# Side-chain swaps in a minibinder against a Peronospora hAT-like protein

The target was a hAT-like transposase RNase-H fold domain-containing protein from Peronospora, possibly a single domain of it.

Target sequence: MTATMDNFEQYHLDNKEWIKLEQVNRFLEPLEWATKIVCDDKYPTLSVVVPVYSYLWKSVDRIFREYDARHLEPVSRAMHKKLEKYVNKAFKQESNYFATILDPKFNIKWFRDSATWPRHFWTLGYTPEAIELRFGNEATKFQVQVENEDGDDPEFGGSPIADSQPLDPMDRLFSSATEREEVR

Starting binder: EEEEIEEEEEEIKQLRKDFPEGWPDLVAAVAREDEEAFLAILSLLFEIELAMIAISFDLRRELERRRRR

Predicted starting complex, target first:
Amino acid sequence: MTATMDNFEQYHLDNKEWIKLEQVNRFLEPLEWATKIVCDDKYPTLSVVVPVYSYLWKSVDRIFREYDARHLEPVSRAMHKKLEKYVNKAFKQESNYFATILDPKFNIKWFRDSATWPRHFWTLGYTPEAIELRFGNEATKFQVQVENEDGDDPEFGGSPIADSQPLDPMDRLFSSATEREEVR
Amino acid sequence: EEEEIEEEEEEIKQLRKDFPEGWPDLVAAVAREDEEAFLAILSLLFEIELAMIAISFDLRRELERRRRR
Repeated sequence: MTATMDNFEQYHLDNKEWIKLEQVNRFLEPLEWATKIVCDDKYPTLSVVVPVYSYLWKSVDRIFREYDARHLEPVSRAMHKKLEKYVNKAFKQESNYFATILDPKFNIKWFRDSATWPRHFWTLGYTPEAIELRFGNEATKFQVQVENEDGDDPEFGGSPIADSQPLDPMDRLFSSATEREEVR
Repeated sequence: EEEEIEEEEEEIKQLRKDFPEGWPDLVAAVAREDEEAFLAILSLLFEIELAMIAISFDLRRELERRRRR
């Protein structure tokens, strides 16, 4: 919301012009958030590369689906094409998504959830099965043991109170309910 | 590695060459109701910001690699 709106306060803009500037703010806000994640040392680097690009992909898709995409489709397509370029580059360096699998917050389960890992990327060959196979092959070379995360049955019932905590910036990388709904 | 960072920096430099002011160019396009210019500038701003994010990831990865064990 943000410094961009402050830059326009010296202009006398009509309602139509304000609507266009709101579109700019909606398109750029996810990138501002991603910059915060990337530039802050307290957040991991390698394990979030693929998840951040996936989130940005979904943000573009969501914004253009919510607006009639017909007049915005060329912009949406260009943005998705650029994001796809970076996802492909990330997958050329296997350490990027191996780090994601090794991070307990993500694990391979993150790639199995289409709310977090869009099916578009499956059509590019980045299916959960292909990713897991590549990881297993590399783990064998280095004798890395992949633990089953569910060795015992811990969380039937859970702790709904503690799990309702708001305001972790990384929450946008997980399930659509968390990513879309800031707690009010 | 460093070559990818230099490529991304060159891409940003080229993108800014077409719209050196960015926000003032966007506001002018809105004020004159030039939809094609508005959409083009919006796309460029998105690409510039995305390239900056990618450079940041690459730089942090390279710094971590150099601190290597």

The 69-residue binder lay against the target with two helices. The second carried most of the interface, setting Phe38, Leu42, Phe46, Leu50 and Phe57 along a largely hydrophobic helical surface. The first added nonpolar contacts through Trp23, Leu26, Val27 and Val30, and glutamates on both helices paired with target lysines. This design was the first baseline. All structures and binding effects here were computed, and none was tested by experiment.

## 1. Glu4 to Leu, Trp23 to Tyr, Phe57 to Ile, Arg61 to Leu

Glu4 had grazed the target, while Trp23 had touched its Thr4, Phe8, Val24 and Leu28. Phe57 had sat among target Val38, Val48, Val49, Val52 and Tyr53, and Arg61 had reached target Leu46 and Asn96. The variant came out behind in the prediction and was dropped.

Tyr23 kept only target Phe8, Ile57 lost target Val48 and Val52, and Leu61 gave up the hydrogen bond to target Asn96. Salt bridges to target Lys85 and Lys89 also vanished, so the cost may have been cumulative.

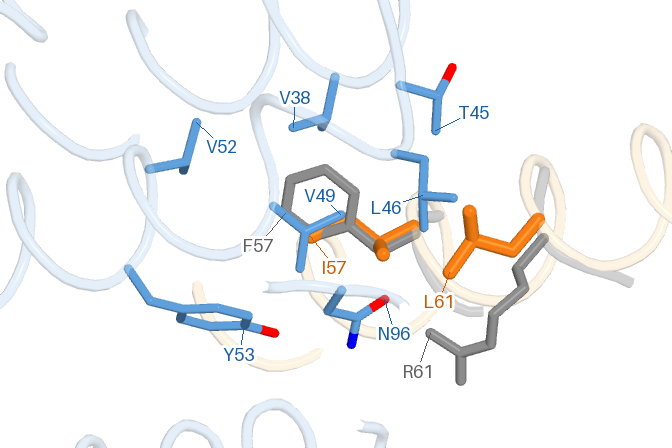
Phe57 to Ile and Arg61 to Leu, with old side chains gray, new ones orange and target residues, including Val49, Tyr53 and Asn96, blue. In every panel, a dashed line is a polar contact in that particular model; the text goes by what most predictions agree on, which may be fewer bonds.

## 2. Phe46 to Tyr

Phe46 had nestled among target Leu31, Val60, Met79 and Leu83. With this single swap, computed binding went down sharply, and the baseline stayed. The variant could not be placed reliably on the target. The added hydroxyl probably faced burial among nonpolar side chains without a hydrogen-bond partner.

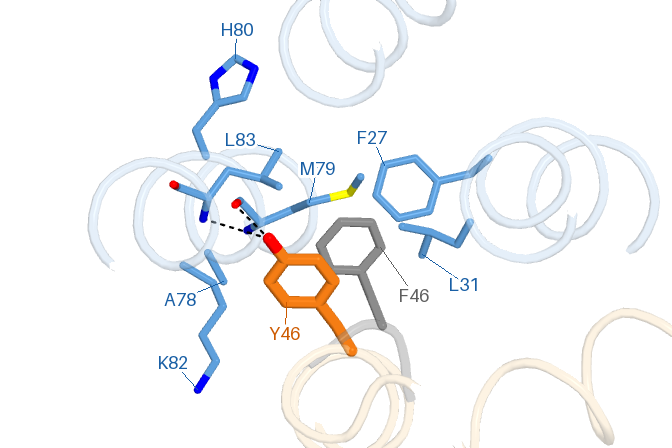
Phe46 to Tyr beside target Phe27, Leu31, Met79 and Leu83.

## 3. Glu4 to Leu, Phe38 to Tyr, Phe46 to Tyr, Ala54 to Tyr

Two earlier swaps were combined with changes to Phe38, which had lain against target Lys20 and Val24, and Ala54, which had touched target Tyr86. The result was far inferior by the score and was discarded. Its binding geometry was uncertain. Tyr46 could have explained the loss by itself, so little was learned about the others.

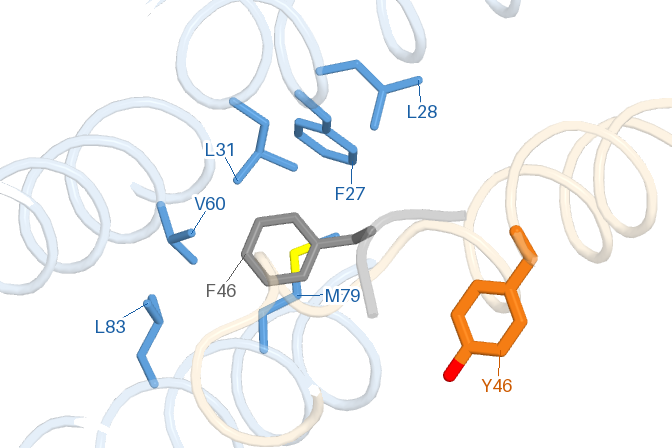
Phe46 to Tyr, laid onto the earlier pose, near target Leu31, Val60, Met79 and Leu83.

## 4. Glu35 to Gln, Glu47 to Gln, Phe57 to Tyr

Glu35 had formed a salt bridge with target Lys20, Glu47 had brushed target Lys82, and Phe57 had occupied the target's valine-rich patch. The set was predicted to be very damaging and was not kept. No dependable complex emerged. Removing charges near lysines and placing a hydroxyl among valines were both plausible causes.

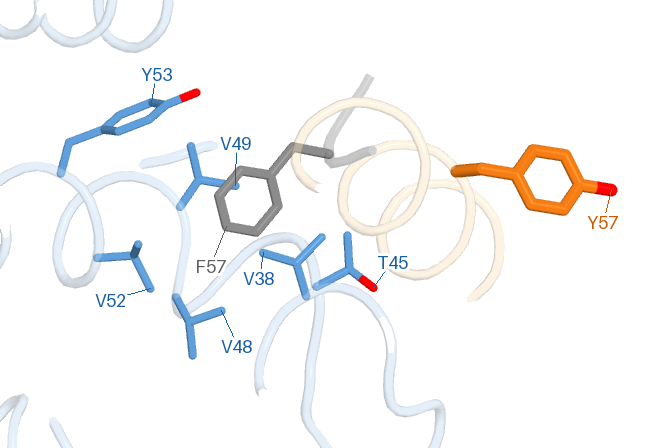
Phe57 to Tyr, overlaid on the earlier pose, with target Val38, Val49, Val52 and Tyr53.

## 5. Glu4 to Leu, Glu11 to Gln, Ile53 to Trp

Glu4 had been peripheral, Glu11 had paired with target Lys82 and Lys85, and Ile53 had touched target Leu31. This variant came out far behind in the prediction, leaving the baseline in place. Its contacts could not be assigned. Tryptophan may have been too bulky between the helices, though its effect was not isolated.

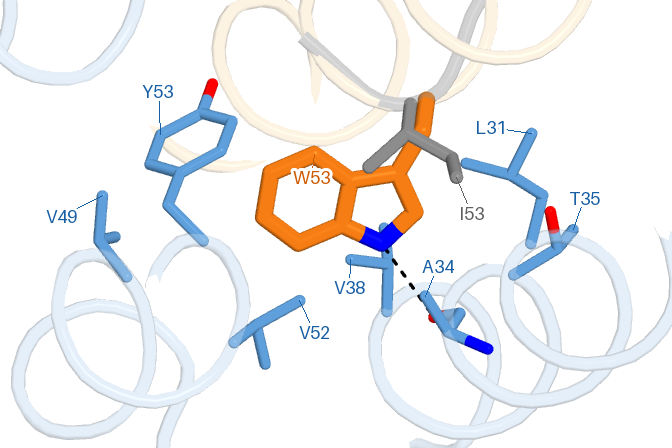
Ile53 to Trp near target Leu31, Ala34, Thr35 and Val38.

## 6. Glu11 to Gln, Phe38 to Trp, Phe46 to Tyr, Leu50 to Ile

Leu50 had contacted target Tyr53, Lys82, Leu83 and Tyr86. It changed together with the salt-bridging Glu11 and two interface phenylalanines. Computed binding went down steeply, and the swaps were abandoned. There was no trustworthy arrangement to inspect, but Tyr46 again offered a sufficient explanation.

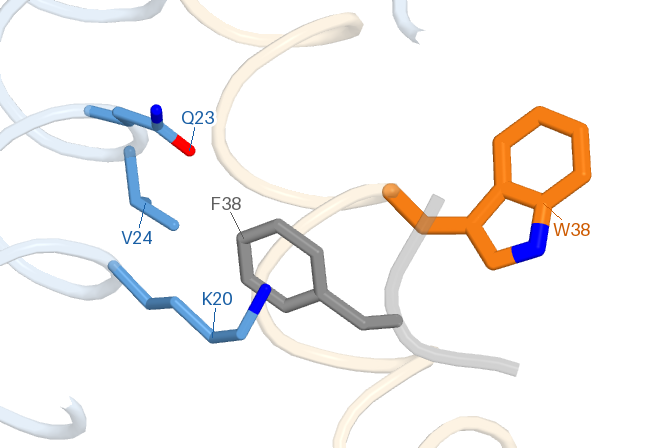
Phe38 to Trp, laid onto the earlier pose, beside target Lys20, Gln23 and Val24.

## 7. Val30 to Ser, Phe38 to Met, Glu47 to Asp, Glu49 to Gln

Val30 and Phe38 had together covered target Glu17, Lys20, Leu21 and Val24. Glu47 had skimmed target Lys82, and Glu49 had leaned on target Leu31. The variant was much inferior by the score and was set aside. Its position on the target was unresolved. A small polar serine and a flexible methionine may have loosened the packing around target Lys20.

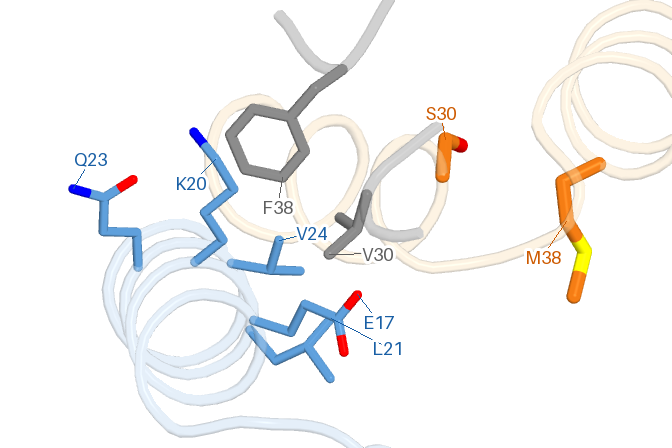
Phe38 to Met and Val30 to Ser, overlaid on the earlier pose, with target Glu17, Lys20, Leu21 and Val24.

## 8. Phe57 to Met

The Phe57 ring had spanned the target's valine cluster and Tyr53. Methionine was predicted to be damaging, so phenylalanine stayed. The modelled placement was unreliable. Since methionine is also hydrophobic, its shape or flexibility was a likelier problem than polarity.

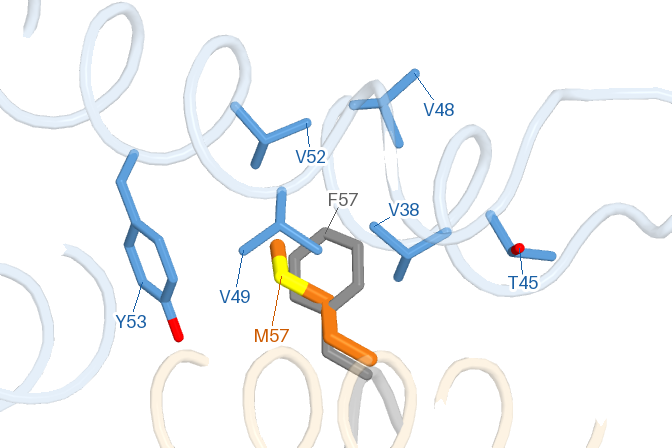
Phe57 to Met among target Val38, Val48, Val49, Val52 and Tyr53.

## 9. Glu4 to Leu, Ala31 to His, Ile53 to Thr

Glu4 had just reached target Lys89 and Gln93, Ala31 had grazed target Glu17, and Ile53 had rested on target Leu31. Computed binding fell a long way, and nothing was carried forward. No clear binding mode remained. Threonine may have been too small and polar at position 53, although the other swaps could have contributed.

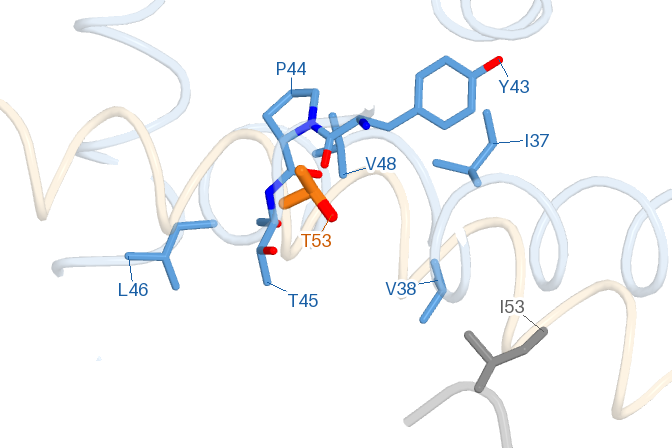
Ile53 to Thr, laid onto the earlier pose, with target Ile37, Val38, Tyr43 and Thr45.

## 10. Phe38 to Tyr

Phe38 had covered target Lys20 and Val24. The swap was predicted to be tolerated, with no clear gain, and the baseline was retained. Tyr38 kept those contacts and hydrogen-bonded to the target's Gln23 and Lys20 backbone. Here the hydroxyl found polar partners, which perhaps only repaid the cost of taking it out of water.

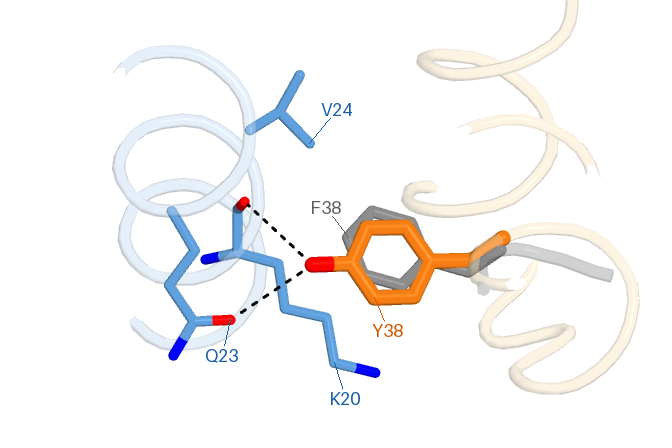
Phe38 to Tyr beside target Lys20, Gln23 and Val24.

## 11. Glu8 to Tyr

Glu8 had made a salt bridge with target Lys89. The variant came out ahead in the prediction and became the baseline.

Tyr8 had no persistent target contact. Binder Asp58 took over the pairing with target Lys89, and Glu49 hydrogen-bonded to the backbone of target Glu32, while Glu11 lost its salt bridges. The binder may have settled differently, but the contacts did not clearly explain the gain.

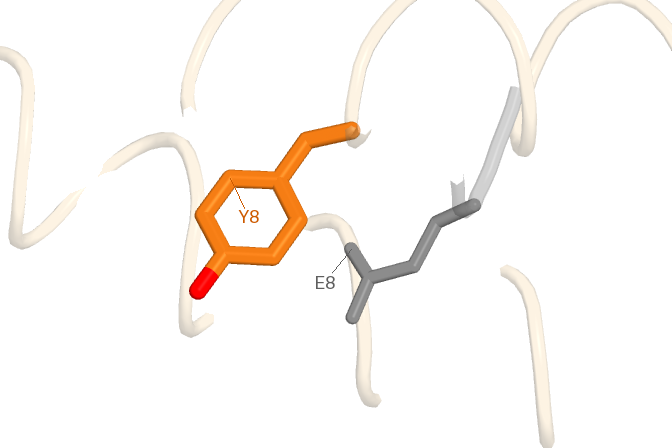
Glu8 to Tyr, with the old binder laid onto the new pose and no target residue close enough to draw.

## 12. Val30 to Ile, Ala31 to Lys, Ser43 to Ile, Phe46 to Leu

In the baseline, Val30 had touched target Glu17 and Lys20, while Ala31 and Ser43 had only skimmed target Glu17 and Val75, respectively. Phe46 had sat in the pocket around target Met79. Computed binding went up, and all four swaps joined Tyr8 in the baseline.

Ile30 reached target Leu21, Lys31 formed a salt bridge with target Glu17, and Ile43 covered target Pro74, Val75 and Ala78. Leu46 lay against target Phe27, Leu28, Leu31 and Met79. Broader hydrophobic coverage and the new charge pair probably helped, but no single swap could be credited.

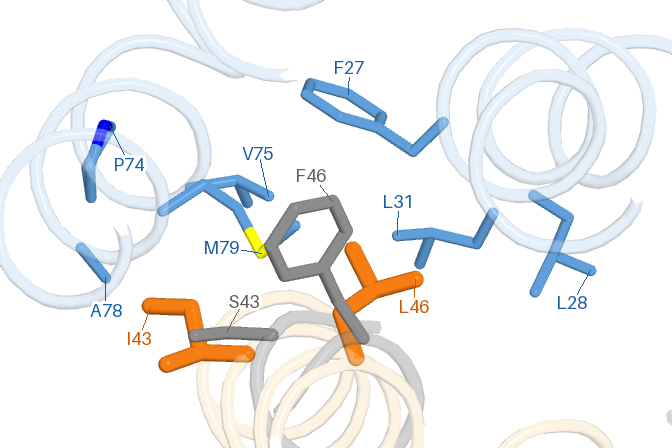
Phe46 to Leu and Ser43 to Ile with target Phe27, Leu28, Val75, Ala78 and Met79.

## 13. Pro24 to Met, Phe57 to Leu, Arg61 to Asn

Pro24 had brushed target Tyr11, Phe57 had filled the valine-rich patch, and Arg61 had touched the target's Leu46. The variant was about level by the score and was not adopted. Met24 made no lasting contact, Leu57 kept the ring's partners except target Val48, and Asn61 added a hydrogen bond to target Asn96. Leucine apparently covered enough of the patch.

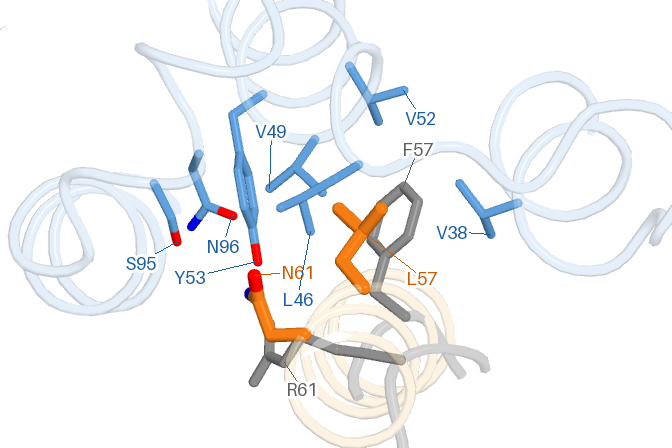
Phe57 to Leu and Arg61 to Asn near target Leu46, Val49, Tyr53 and Asn96.

## 14. Leu39 to Phe, Ala54 to Ser, Phe57 to Ile

Leu39 had met target Leu72, Ala54 target Tyr86, and Phe57 its usual patch. Computed binding was essentially unchanged, and the baseline held. Phe39 spread onto target His71, Pro74 and Val75, Ser54 stayed on target Tyr86, and Ile57 kept only target Val38 and Val49. Gains and losses may have cancelled, or each may have mattered little.

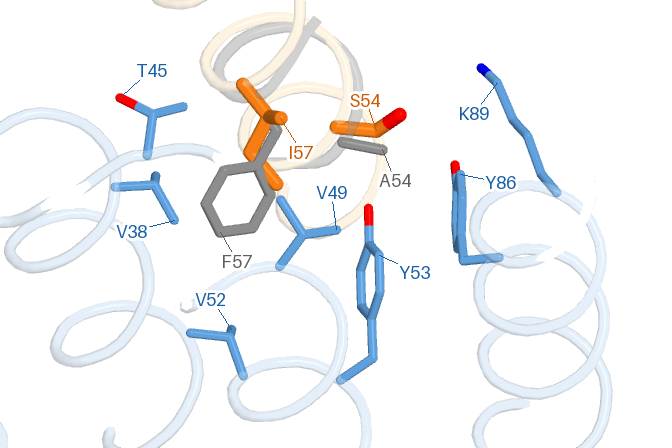
Phe57 to Ile and Ala54 to Ser with target Val38, Val49, Tyr53 and Tyr86.

## 15. Phe57 to Ile

This step changed only the ring that lay among the target's valines. Isoleucine was predicted to be tolerated, but without an advantage it was not kept. Ile57 touched just target Val38 and Tyr53, suggesting that this baseline did not need an aromatic residue there.

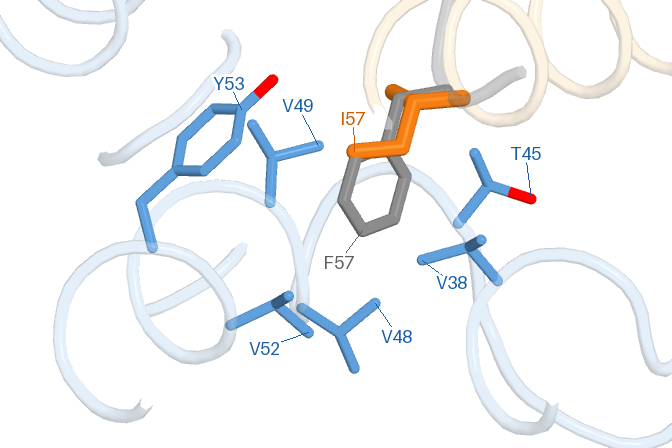
Phe57 to Ile among target Val38, Val48, Val49, Val52 and Tyr53.

## 16. Pro20 to Asp, Trp23 to Tyr, Ile53 to Leu

Pro20 had lacked a stable target partner, Trp23 had touched target Thr4, Phe8 and Leu28, and Ile53 had met target Leu31. The combination was superior by the score and became the baseline.

Asp20 also stayed clear of the target, and Tyr23 kept only target Phe8, while binder Phe19 picked up target Leu28. Leu53 shifted onto target Ala34 and Val38. Leucine may have fitted better, and it favors helices more than isoleucine does, but the swaps were not separated.

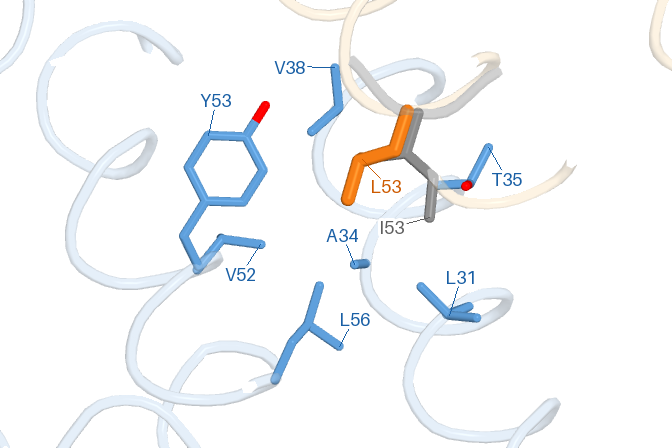
Ile53 to Leu near target Leu31, Ala34 and Val38.

## 17. Asp20 to Ala, Leu26 to Lys, Glu35 to Asp, Leu46 to Met

Asp20 had made no regular contact, Leu26 had covered target Val24, and Glu35 had paired with target Lys20. Binder Leu46 had touched target Phe27, Leu28 and Met79. The set was predicted to be severely damaging and was dropped. The complex was too uncertain to read. A charge against target Val24, a shorter reach to target Lys20 or a more flexible pocket residue could each have contributed.

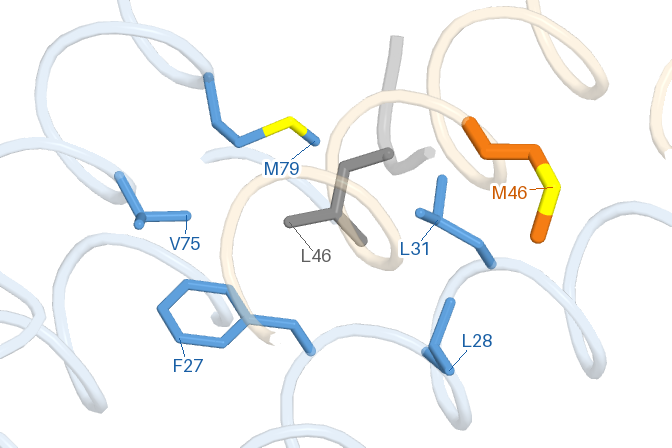
Leu46 to Met, laid onto the earlier pose, with target Phe27, Leu28 and Met79.

## The resulting design

The best design came from step 16. It was far ahead of the start in the prediction, with a confidently modelled interface, and carried Tyr8, Asp20, Tyr23, Ile30, Lys31, Ile43, Leu46 and Leu53.

Final binder: EEEEIEEYEEEIKQLRKDFDEGYPDLVAAIKREDEEAFLAILILLLEIELAMLAISFDLRRELERRRRR

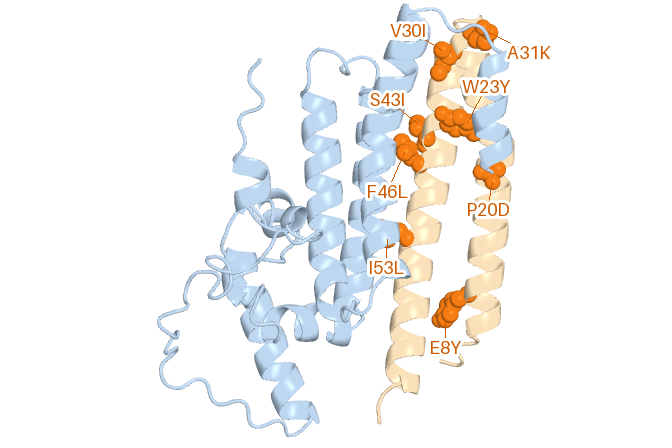
The whole final complex, with the target pale blue, the binder pale orange and the side chains that differ from the start as orange spheres.

## What this target wants from a binder

The predictions favored a continuous hydrophobic face on the binder's second helix. At its center, Leu46 and Leu50 covered the region around target Met79, flanked by Leu42 and Ile43 on target Val75 and by Leu53 on target Ala34 and Val38. Position 57 suited phenylalanine, with isoleucine or leucine tolerated in a later baseline. Position 38, which had polar neighbors on the target, accepted phenylalanine or tyrosine. On the first helix, Phe19, Tyr23, Leu26 and Ile30 extended the nonpolar surface.

Polar contacts lay at the edges: Glu35 with target Lys20, Arg61 with target Gln93 and Asn96, and Glu64 with target Thr45. Individual salt bridges were a weak guide, since replacing Glu8 raised computed binding and Lys31 ended up against target Tyr11 and Leu13 instead of Glu17.

The predictions most clearly disfavored tyrosine at position 46 and, less strongly, methionine at 57. Tryptophan or threonine at 53, tyrosine at 57, serine at 30, lysine at 26 and replacement of Glu35 appeared only in combinations that fell far behind, so they warranted caution without being individually to blame.